Scientist: The starting design is a nanobody against a C1q domain-containing protein from Eupercaria.

The target sequence is: CLTDQASCGCCLMQQQMHRMKKFFNTSLSQLEEELTKTRNVLNNVRSRSAFSVALTSENSFKCFGPFRDDKLITYTHVFINLGNGYDARTGIFTAPRSGVYSLALTVYSDAGSPGNTLAACAGLQVNSRVVAGPSEKNMQDQEDSATIVLAYHLKAGDQVTVNLPIGCFLCDDNSHYNTFSGFLLY

The starting binder is: QWQLVESGGGLVQAGGSLRLSCTASGFTFSAALLGWYRQTAGNEREWVAFINNDGDTAYADSVKGRFTISRDNAKNTVYLQMNSLKPEDTAVYYCATITREDGRFRRYWGQGTPVTVSS

Co-folded model of the target and the binder:
Amino acid sequence: CLTDQASCGCCLMQQQMHRMKKFFNTSLSQLEEELTKTRNVLNNVRSRSAFSVALTSENSFKCFGPFRDDKLITYTHVFINLGNGYDARTGIFTAPRSGVYSLALTVYSDAGSPGNTLAACAGLQVNSRVVAGPSEKNMQDQEDSATIVLAYHLKAGDQVTVNLPIGCFLCDDNSHYNTFSGFLLY
Amino acid sequence: QWQLVESGGGLVQAGGSLRLSCTASGFTFSAALLGWYRQTAGNEREWVAFINNDGDTAYADSVKGRFTISRDNAKNTVYLQMNSLKPEDTAVYYCATITREDGRFRRYWGQGTPVTVSS
Repeated sequence: CLTDQASCGCCLMQQQMHRMKKFFNTSLSQLEEELTKTRNVLNNVRSRSAFSVALTSENSFKCFGPFRDDKLITYTHVFINLGNGYDARTGIFTAPRSGVYSLALTVYSDAGSPGNTLAACAGLQVNSRVVAGPSEKNMQDQEDSATIVLAYHLKAGDQVTVNLPIGCFLCDDNSHYNTFSGFLLY
Repeated sequence: QWQLVESGGGLVQAGGSLRLSCTASGFTFSAALLGWYRQTAGNEREWVAFINNDGDTAYADSVKGRFTISRDNAKNTVYLQMNSLKPEDTAVYYCATITREDGRFRRYWGQGTPVTVSS
């Protein structure tokens, strides 16, 4: 019976076993498909890295700086921190994964009168090396903001910070004019 | 409507001291960045000292150790204590502040107070 397909009783059993095999194979394919979808969603969530922060949450207008030495800017208001790469206590973003990141830095000031030097200045750093910063000469109109946006390759563990040079300051309140943000593109 | 008024300037001999004051009306200092600038004839204004709302201070290298900036928010007044004055400190001293008014950042300047240091 098990090896002879000419018997009608064995044929019915073989047909039912074939239907069961087909059902299990279909069910396994569906489960594999759902597992793959779930794995892809999980990997996408684990691979996401994005932060967006502002200088302060406070209602009162306050200034960070000026200081006697260069200081890392601590952005204390967190809009998003996916992947927990940004540490608001230190102002350091640590890339959780290698890849190409979009990094953006906005500083804002009232530019003041001609001949006055604005001290609203900042520099974007990767591993303590300056990679970009706003131009001092471009901040001479009456209300001025400077934004730097660049795509930059970071290795896992690379640290991105914003430096405040000696004599510079950033002033803000809960209007969030001064921001720092980034996200993993790939 | 807003106003910054400097006082305390004048003539002093080298090695002497002066205390400059700057009082605001029409707005409050409590959240503002406060500072002093100076300008010699034919030159751009240069910063001298700043103090922020948390009491952090910064000084230009030329005055570090000789000048001290302080603030009294209750009196809306910022002070610049100038010790061990040199003839090179001769300038018009300006009080400046950055504050927020009507949803905008505003910078205000005083009229200036002349300081002359004789040799």

How does it sit?

Colleague: All structures and outcomes here are computed predictions, not measurements. Numbering runs sequentially along each chain, without an antibody scheme. The binder's CDR2 follows the target stretch from Lys62 to Phe67, while CDR3 covers an aromatic patch formed by target Phe61, Tyr108, Phe169 and Tyr177. Binder Leu33, in CDR1, bridges these regions, and framework Trp47 rests against target Gly167.

Scientist: Binder Asp56, in CDR2, lies against target Phe67. Should Asp56Gln be avoided?

Colleague: Not necessarily; it's predicted to be neutral, so the starting design remains the current lead. Glutamine keeps the Phe67 contact, suggesting that a negative charge isn't essential here.

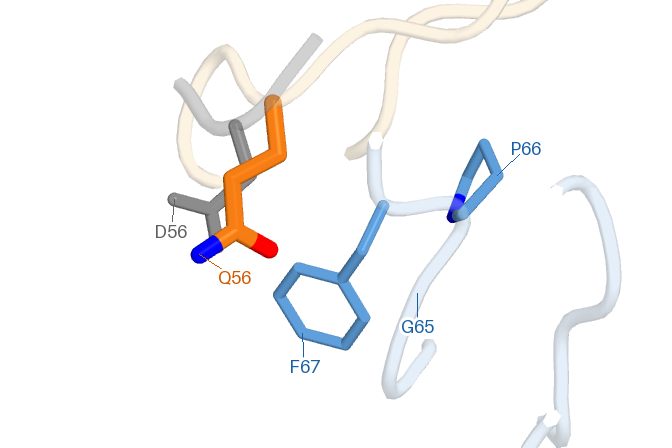
Asp56Gln, with the old side chain gray, the new one orange, and target Gly65, Pro66 and Phe67 blue. Throughout, dashed lines are the polar contacts of just the one model drawn; only those that persist from model to model count as bonds in the text.

Scientist: Next door, binder Thr57 only grazes target Pro66, Phe67 and Arg68. Is the Thr57Asp version a better binder than the current lead?

Colleague: Yes, it's predicted to be far better, and it becomes the lead. Aspartate forms a salt bridge with Arg68, and binder Phe105 gains contact with target Asp110. Turning a marginal contact into a pairing of opposite charges probably explains the gain.

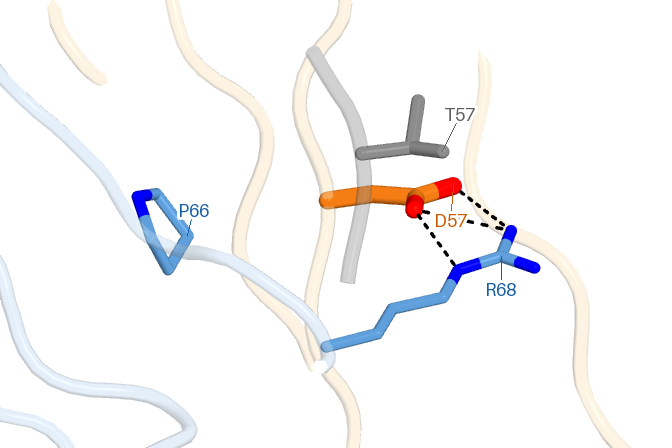
Thr57Asp beside target Pro66 and Arg68.

Scientist: Binder Asn53, in CDR2, touches target Lys62 and hydrogen-bonds to the Cys63 backbone. Asn53Tyr would impair recognition: true?

Colleague: True, predicted recognition suffers greatly, so asparagine stays. Tyrosine finds no stable contact, and binder Arg100 loses its hold on target Tyr177. The ring is probably too large for a spot where a small amide can reach the backbone.

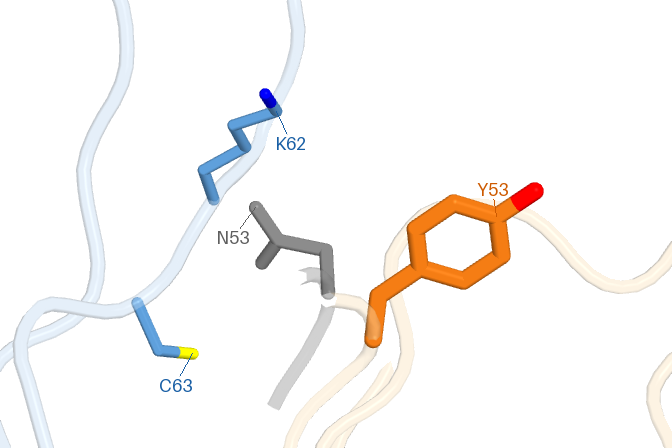
Asn53Tyr beside target Lys62 and Cys63.

Scientist: Back to binder Asp56, against target Phe67. Should Asp56Phe be avoided?

Colleague: Yes, predicted binding drops, and the lead stands. Phenylalanine still meets Phe67, but binder Arg100 loses its hydrogen bond to target Tyr177, and binder Phe105 leaves target Asp110. Since glutamine is tolerated, this position may prefer a polar side chain despite its aromatic neighbour.

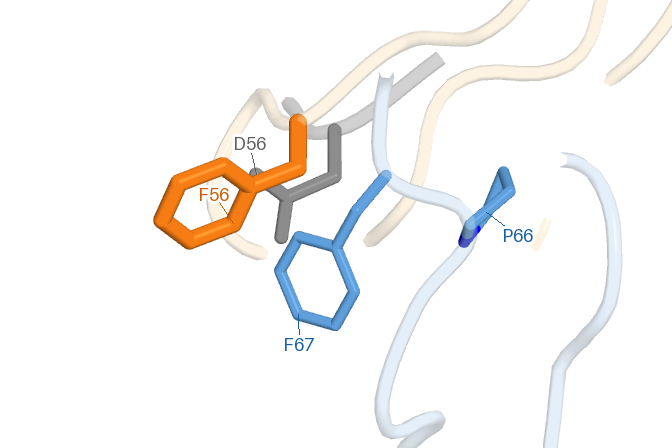
Asp56Phe with target Pro66 and Phe67.

Scientist: Binder Ala31, in CDR1, has no lasting contact. In CDR3, Arg100 touches target Phe61, forms a salt bridge with Asp173 and hydrogen-bonds to Ser175 and Tyr177. Does Ala31Thr/Arg100Lys make a better binder?

Colleague: Yes, it's modelled as better, and both changes carry forward. Lysine lets go of Tyr177 but keeps the other partners, while threonine brushes Phe61. Binder Ile98 loses Phe61, binder Asn52 gains target Pro66, and binder Asp54 forms a salt bridge with target Lys62. That added charge pair may help, though neither change can be credited alone.

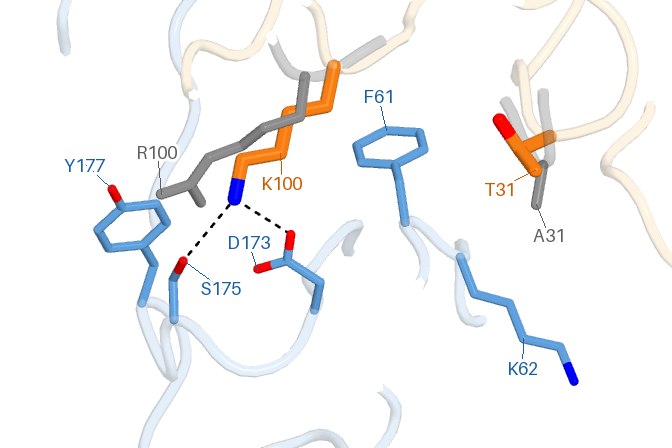
Ala31Thr/Arg100Lys among target Phe61, Lys62, Asp173, Ser175 and Tyr177.

Scientist: Binder Lys100 now pairs with target Asp173 and contacts Phe61 and Ser175. Lys100Asn would impair recognition: true?

Colleague: True, the predicted loss is large, so lysine stays. Asparagine still touches Phe61 and hydrogen-bonds to Asp173, but the salt bridge and the Ser175 bond disappear. The site seems to want the reach and positive charge that lysine and arginine share.

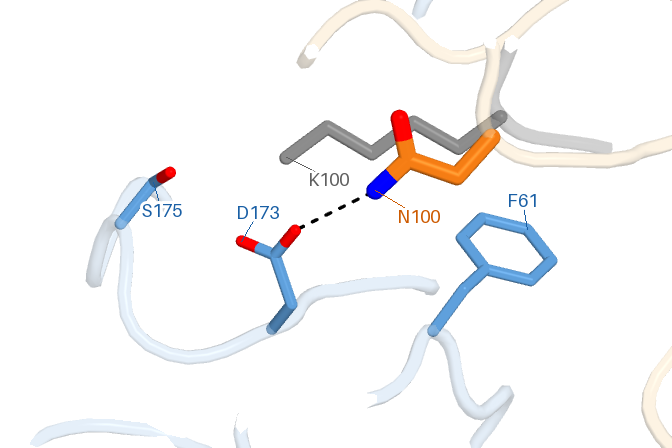
Lys100Asn with target Phe61, Asp173 and Ser175.

Scientist: Binder Asp54 and Asp57, in CDR2, pair with target Lys62 and Arg68. In CDR3, Phe105 nestles among target Phe61, Tyr108, Asp110, Cys171 and Tyr177. Should Asp54Trp/Asp57Tyr/Phe105Trp be avoided?

Colleague: Yes, predicted binding falls steeply, and the candidate is dropped. It can't be placed reliably on the target, so its contacts are unknown. Removing both acidic partners while enlarging a closely surrounded ring is plausibly costly, but the effects can't be separated.

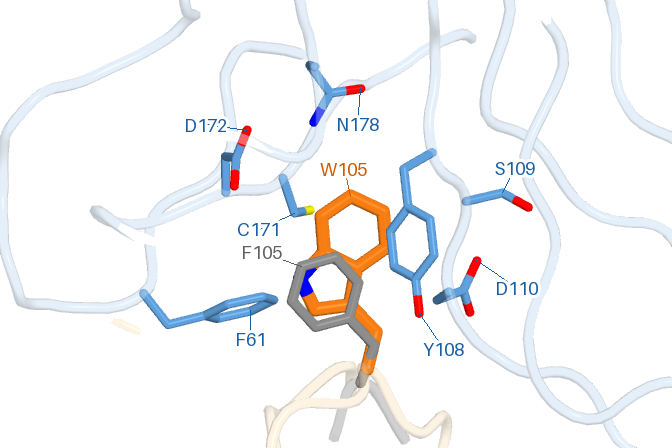
Phe105Trp amid target residues including Phe61, Tyr108, Asp110 and Cys171.

Scientist: Binder Leu33 lies against target Cys63 and Phe169, and binder Lys100 engages target Phe61, Asp173 and Ser175. Is Leu33Ile/Lys100Asn better than the current lead?

Colleague: No, it's predicted to be a far poorer binder and isn't kept. No trustworthy arrangement of the complex emerges. Lys100Asn is very damaging by itself and could account for this, so we learn little about isoleucine.

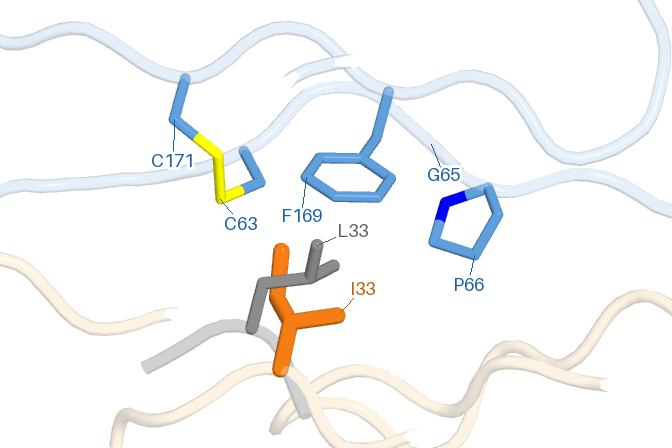
Leu33Ile with target Cys63, Gly65, Pro66, Phe169 and Cys171.

Scientist: In the binder's CDR3, Ile98 touches target Phe169, Phe105 occupies the aromatic patch, and Arg107 skims target Asp110 and Ala111. Ile98Trp/Phe105Ile/Arg107Ser would impair recognition: true?

Colleague: Not true; predicted recognition improves, making this the current lead. Tryptophan keeps Phe169 and hydrogen-bonds to the Asp110 backbone. Isoleucine retains target Phe61, Tyr108 and Tyr177, giving up Asp110 and Cys171. Serine settles against Asp110 and hydrogen-bonds to it and to the target's Gly112 backbone.

Elsewhere, binder Leu33, Trp47 and Phe50 gain target Cys171, Ile166 and Gly167 respectively, though binder Asn52 loses a bond to the target's Cys63 backbone. The hydrogen bonds around Asp110 and the broader packing probably help, but the credit belongs to the whole set.

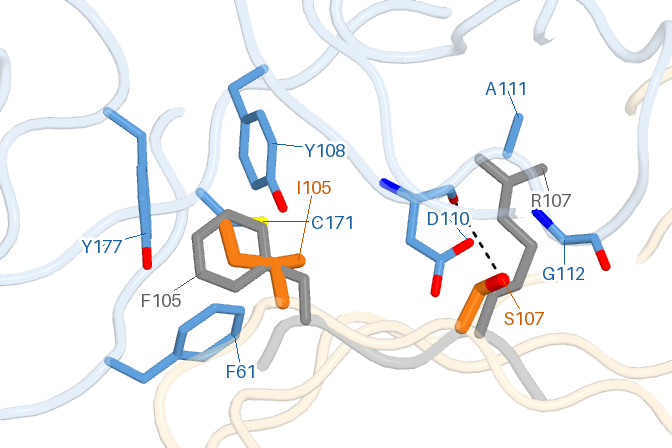
Phe105Ile and Arg107Ser with target residues including Phe61, Tyr108, Asp110, Gly112 and Tyr177.

Scientist: Binder Thr31 brushes target Phe61, and binder Asp57 pairs with target Arg68. Should Thr31Asp/Asp57Gln be avoided?

Colleague: Yes, expected binding drops sharply, so neither is kept. Position 31 still just skims Phe61, and glutamine hardly reaches Arg68. Binder Trp109 gains target Asn116, without making up the difference. The lost salt bridge is the likeliest cause, given the Thr57Asp result, although the new charge at 31 may contribute.

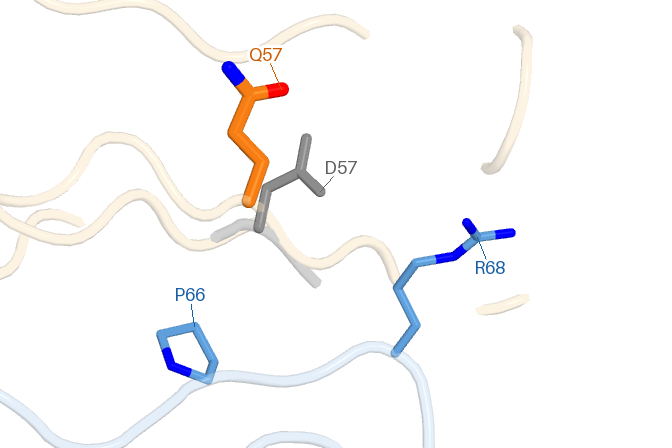
Asp57Gln beside target Pro66 and Arg68.

Scientist: Binder Leu33 now contacts target Cys63, Phe169 and Cys171. Is the Leu33Met version a better binder?

Colleague: No, they're predicted to be on par, and leucine stays. Methionine keeps those partners and adds target Pro66, while binder Asn52 loses its packing against target Gly65. A flexible hydrophobic chain of similar size apparently does the same job.

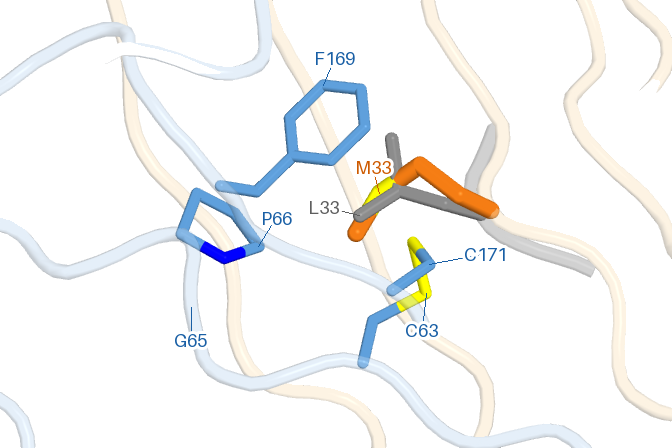
Leu33Met among target Cys63, Gly65, Pro66, Phe169 and Cys171.

Scientist: Binder Asn52, in CDR2, lies along target Gly65 and Pro66, hydrogen-bonding to the glycine's backbone. Binder Ile105 meets target Phe61, Tyr108 and Tyr177. Asn52Thr/Ile105Leu would impair recognition: true?

Colleague: True, modelled recognition is severely impaired, and the lead is unchanged. There's no dependable placement from which to read contacts. Threonine may be too short for the backbone bond, and leucine branches differently from isoleucine, but either change could be responsible.

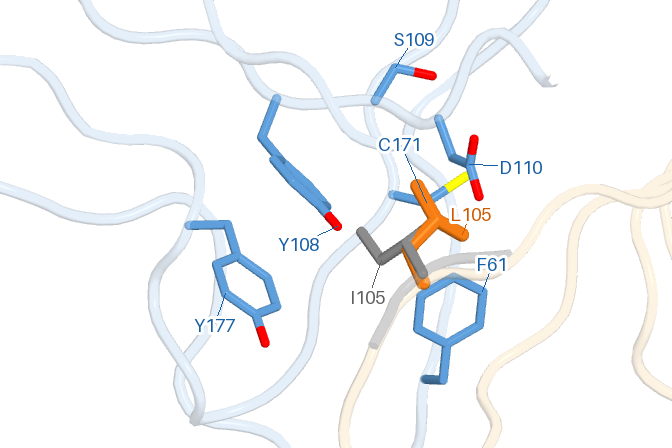
Ile105Leu with target residues including Phe61, Tyr108, Cys171 and Tyr177.

Scientist: Binder Arg106, in CDR3, makes only glancing contact with target Asp110 and Glu143. Should Arg106Ser be avoided?

Colleague: Not necessarily; predicted binding is about the same, and the lead keeps arginine. Serine just grazes Asp110. The arginine has no salt bridge with either acid, so there is probably little to lose.

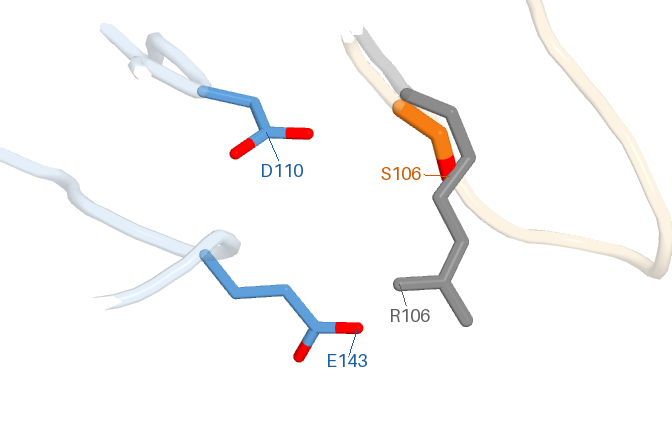
Arg106Ser near target Asp110 and Glu143.

Scientist: Also in CDR3, Thr99 brushes target Phe61, and the Gly103 backbone hydrogen-bonds to target Tyr177. Does Thr99Asn/Gly103Leu bind better than the current lead?

Colleague: No, it's predicted to bind more poorly and is set aside. Both contacts persist, and binder Arg104 even adds a backbone hydrogen bond to Tyr177, so the contacts don't explain the result. Losing glycine's flexibility might strain the loop.

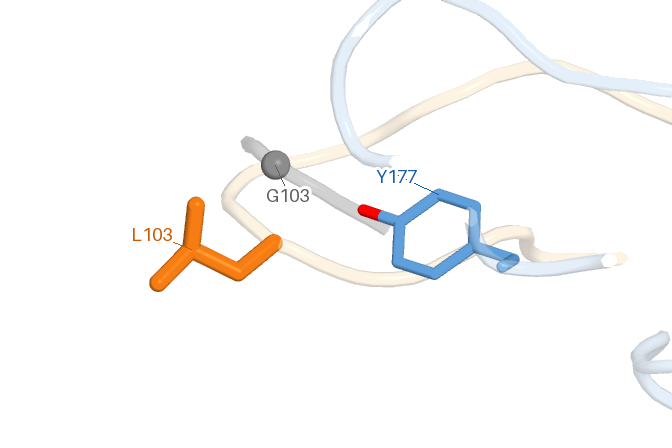
Gly103Leu beside target Tyr177.

Scientist: Binder Phe50, in CDR2, rests on target Pro66, Gly167 and Phe169. Binder Asp57 pairs with target Arg68, and binder Ile105 sits in the aromatic patch. Phe50Ile/Asp57Pro/Ile105Leu would impair recognition: true?

Colleague: True, it's predicted to be far worse, and none carries forward. Isoleucine loses Gly167, proline scarcely touches Arg68, and leucine trades target Tyr177 for Cys171. Binder Trp109 gains target Asn116, but binder Asn52 comes away from target Gly65 and Pro66. A loosened CDR2 seems likely, though no single change is isolated.

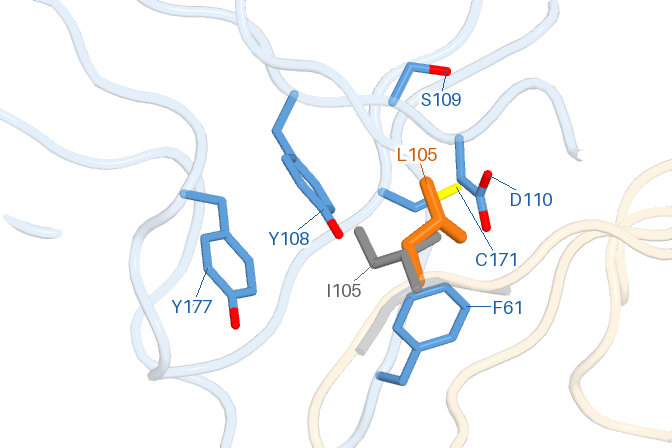
Ile105Leu amid target residues including Phe61, Tyr108, Cys171 and Tyr177.

Scientist: Consider binder Leu33 again, against target Cys63, Phe169 and Cys171. Should Leu33Tyr be avoided?

Colleague: Yes, computed binding drops greatly, so leucine remains. Tyrosine contacts target Phe61, Lys62 and Cys63 and bonds to the Cys63 backbone, but abandons Phe169 and Cys171. Binder Asn52 loses target Gly65, and binder Phe50 loses target Gly167. A rigid ring probably can't fit where leucine and methionine do, and so disturbs its neighbours.

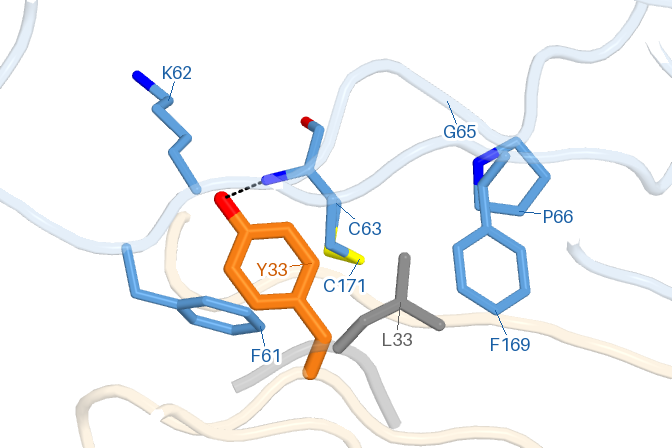
Leu33Tyr with target residues including Phe61, Lys62, Cys63, Phe169 and Cys171.

Scientist: Binder Asn52 bonds to the target's Gly65 backbone, and Ala58, also in CDR2, tucks against target Pro66 and Phe67. Is Asn52Phe/Ala58Trp a better binder?

Colleague: No, it's predicted to be much poorer and isn't adopted. Its position on the target is uncertain. Phenylalanine's side chain can't make asparagine's hydrogen bond, and both large rings may crowd the target loop.

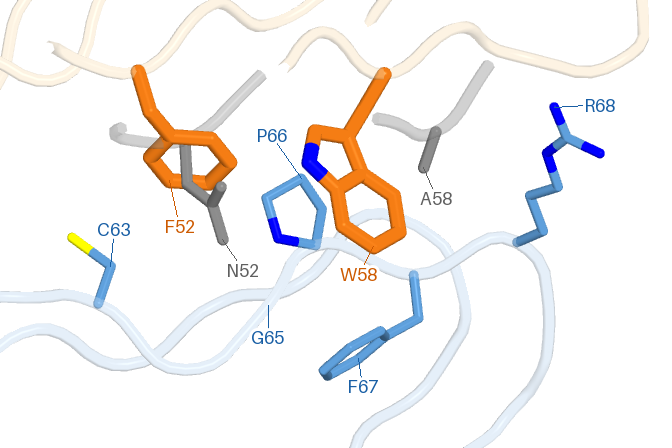
Asn52Phe/Ala58Trp with target Cys63, Gly65, Pro66, Phe67 and Arg68.

Scientist: Which design is best overall?

Colleague: The one carrying Ala31Thr/Thr57Asp/Ile98Trp/Arg100Lys/Phe105Ile/Arg107Ser. It's predicted to bind far better than the start, with a confidently modelled interface.

Its sequence is: QWQLVESGGGLVQAGGSLRLSCTASGFTFSTALLGWYRQTAGNEREWVAFINNDGDDAYADSVKGRFTISRDNAKNTVYLQMNSLKPEDTAVYYCATWTKEDGRIRSYWGQGTPVTVSS

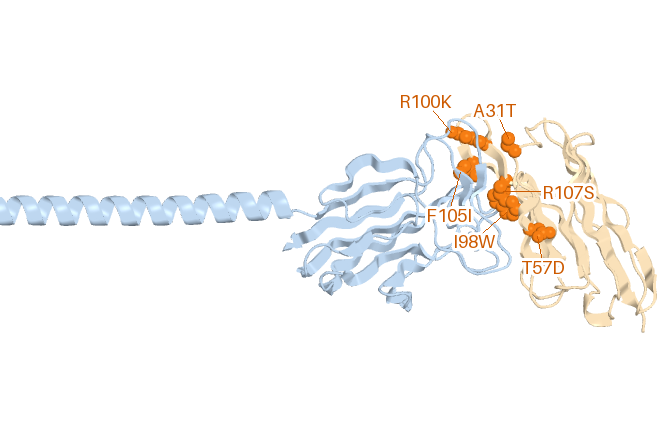
The final complex, with the target pale blue, the binder pale orange, and side chains that differ from the start as orange spheres.

Scientist: So what does this target want from a binder?

Colleague: The predictions favor complementary charges around a hydrophobic centre. The clearest cases are binder Asp57 facing target Arg68, and a long, positive side chain at binder 100 facing target Asp173. The final design also pairs binder Asp54, Glu44 and Arg104 with target Lys62, Lys137 and Glu143 respectively, though none is tested alone.

In the centre, they favor leucine or methionine at binder 33, with Trp47 and Phe50 packing nearby. In CDR3, Trp98, Ile105 and Ser107 work as a set, covering the target's aromatic patch and bonding to its backbone around Asp110. Along the target's Lys62 to Phe67 stretch, the predictions favor keeping the binder's small Asn52, Asn53 and Ala58, though only Asn53 is changed in isolation. Binder 56 tolerates glutamine, and 106 tolerates serine.

They argue against removing the charges at binder 57 and 100, and against introducing aromatic rings at 33, 53 or 56, or at 52 and 58 together. A new contact is not expected to help much if it costs the packing and hydrogen bonds around it.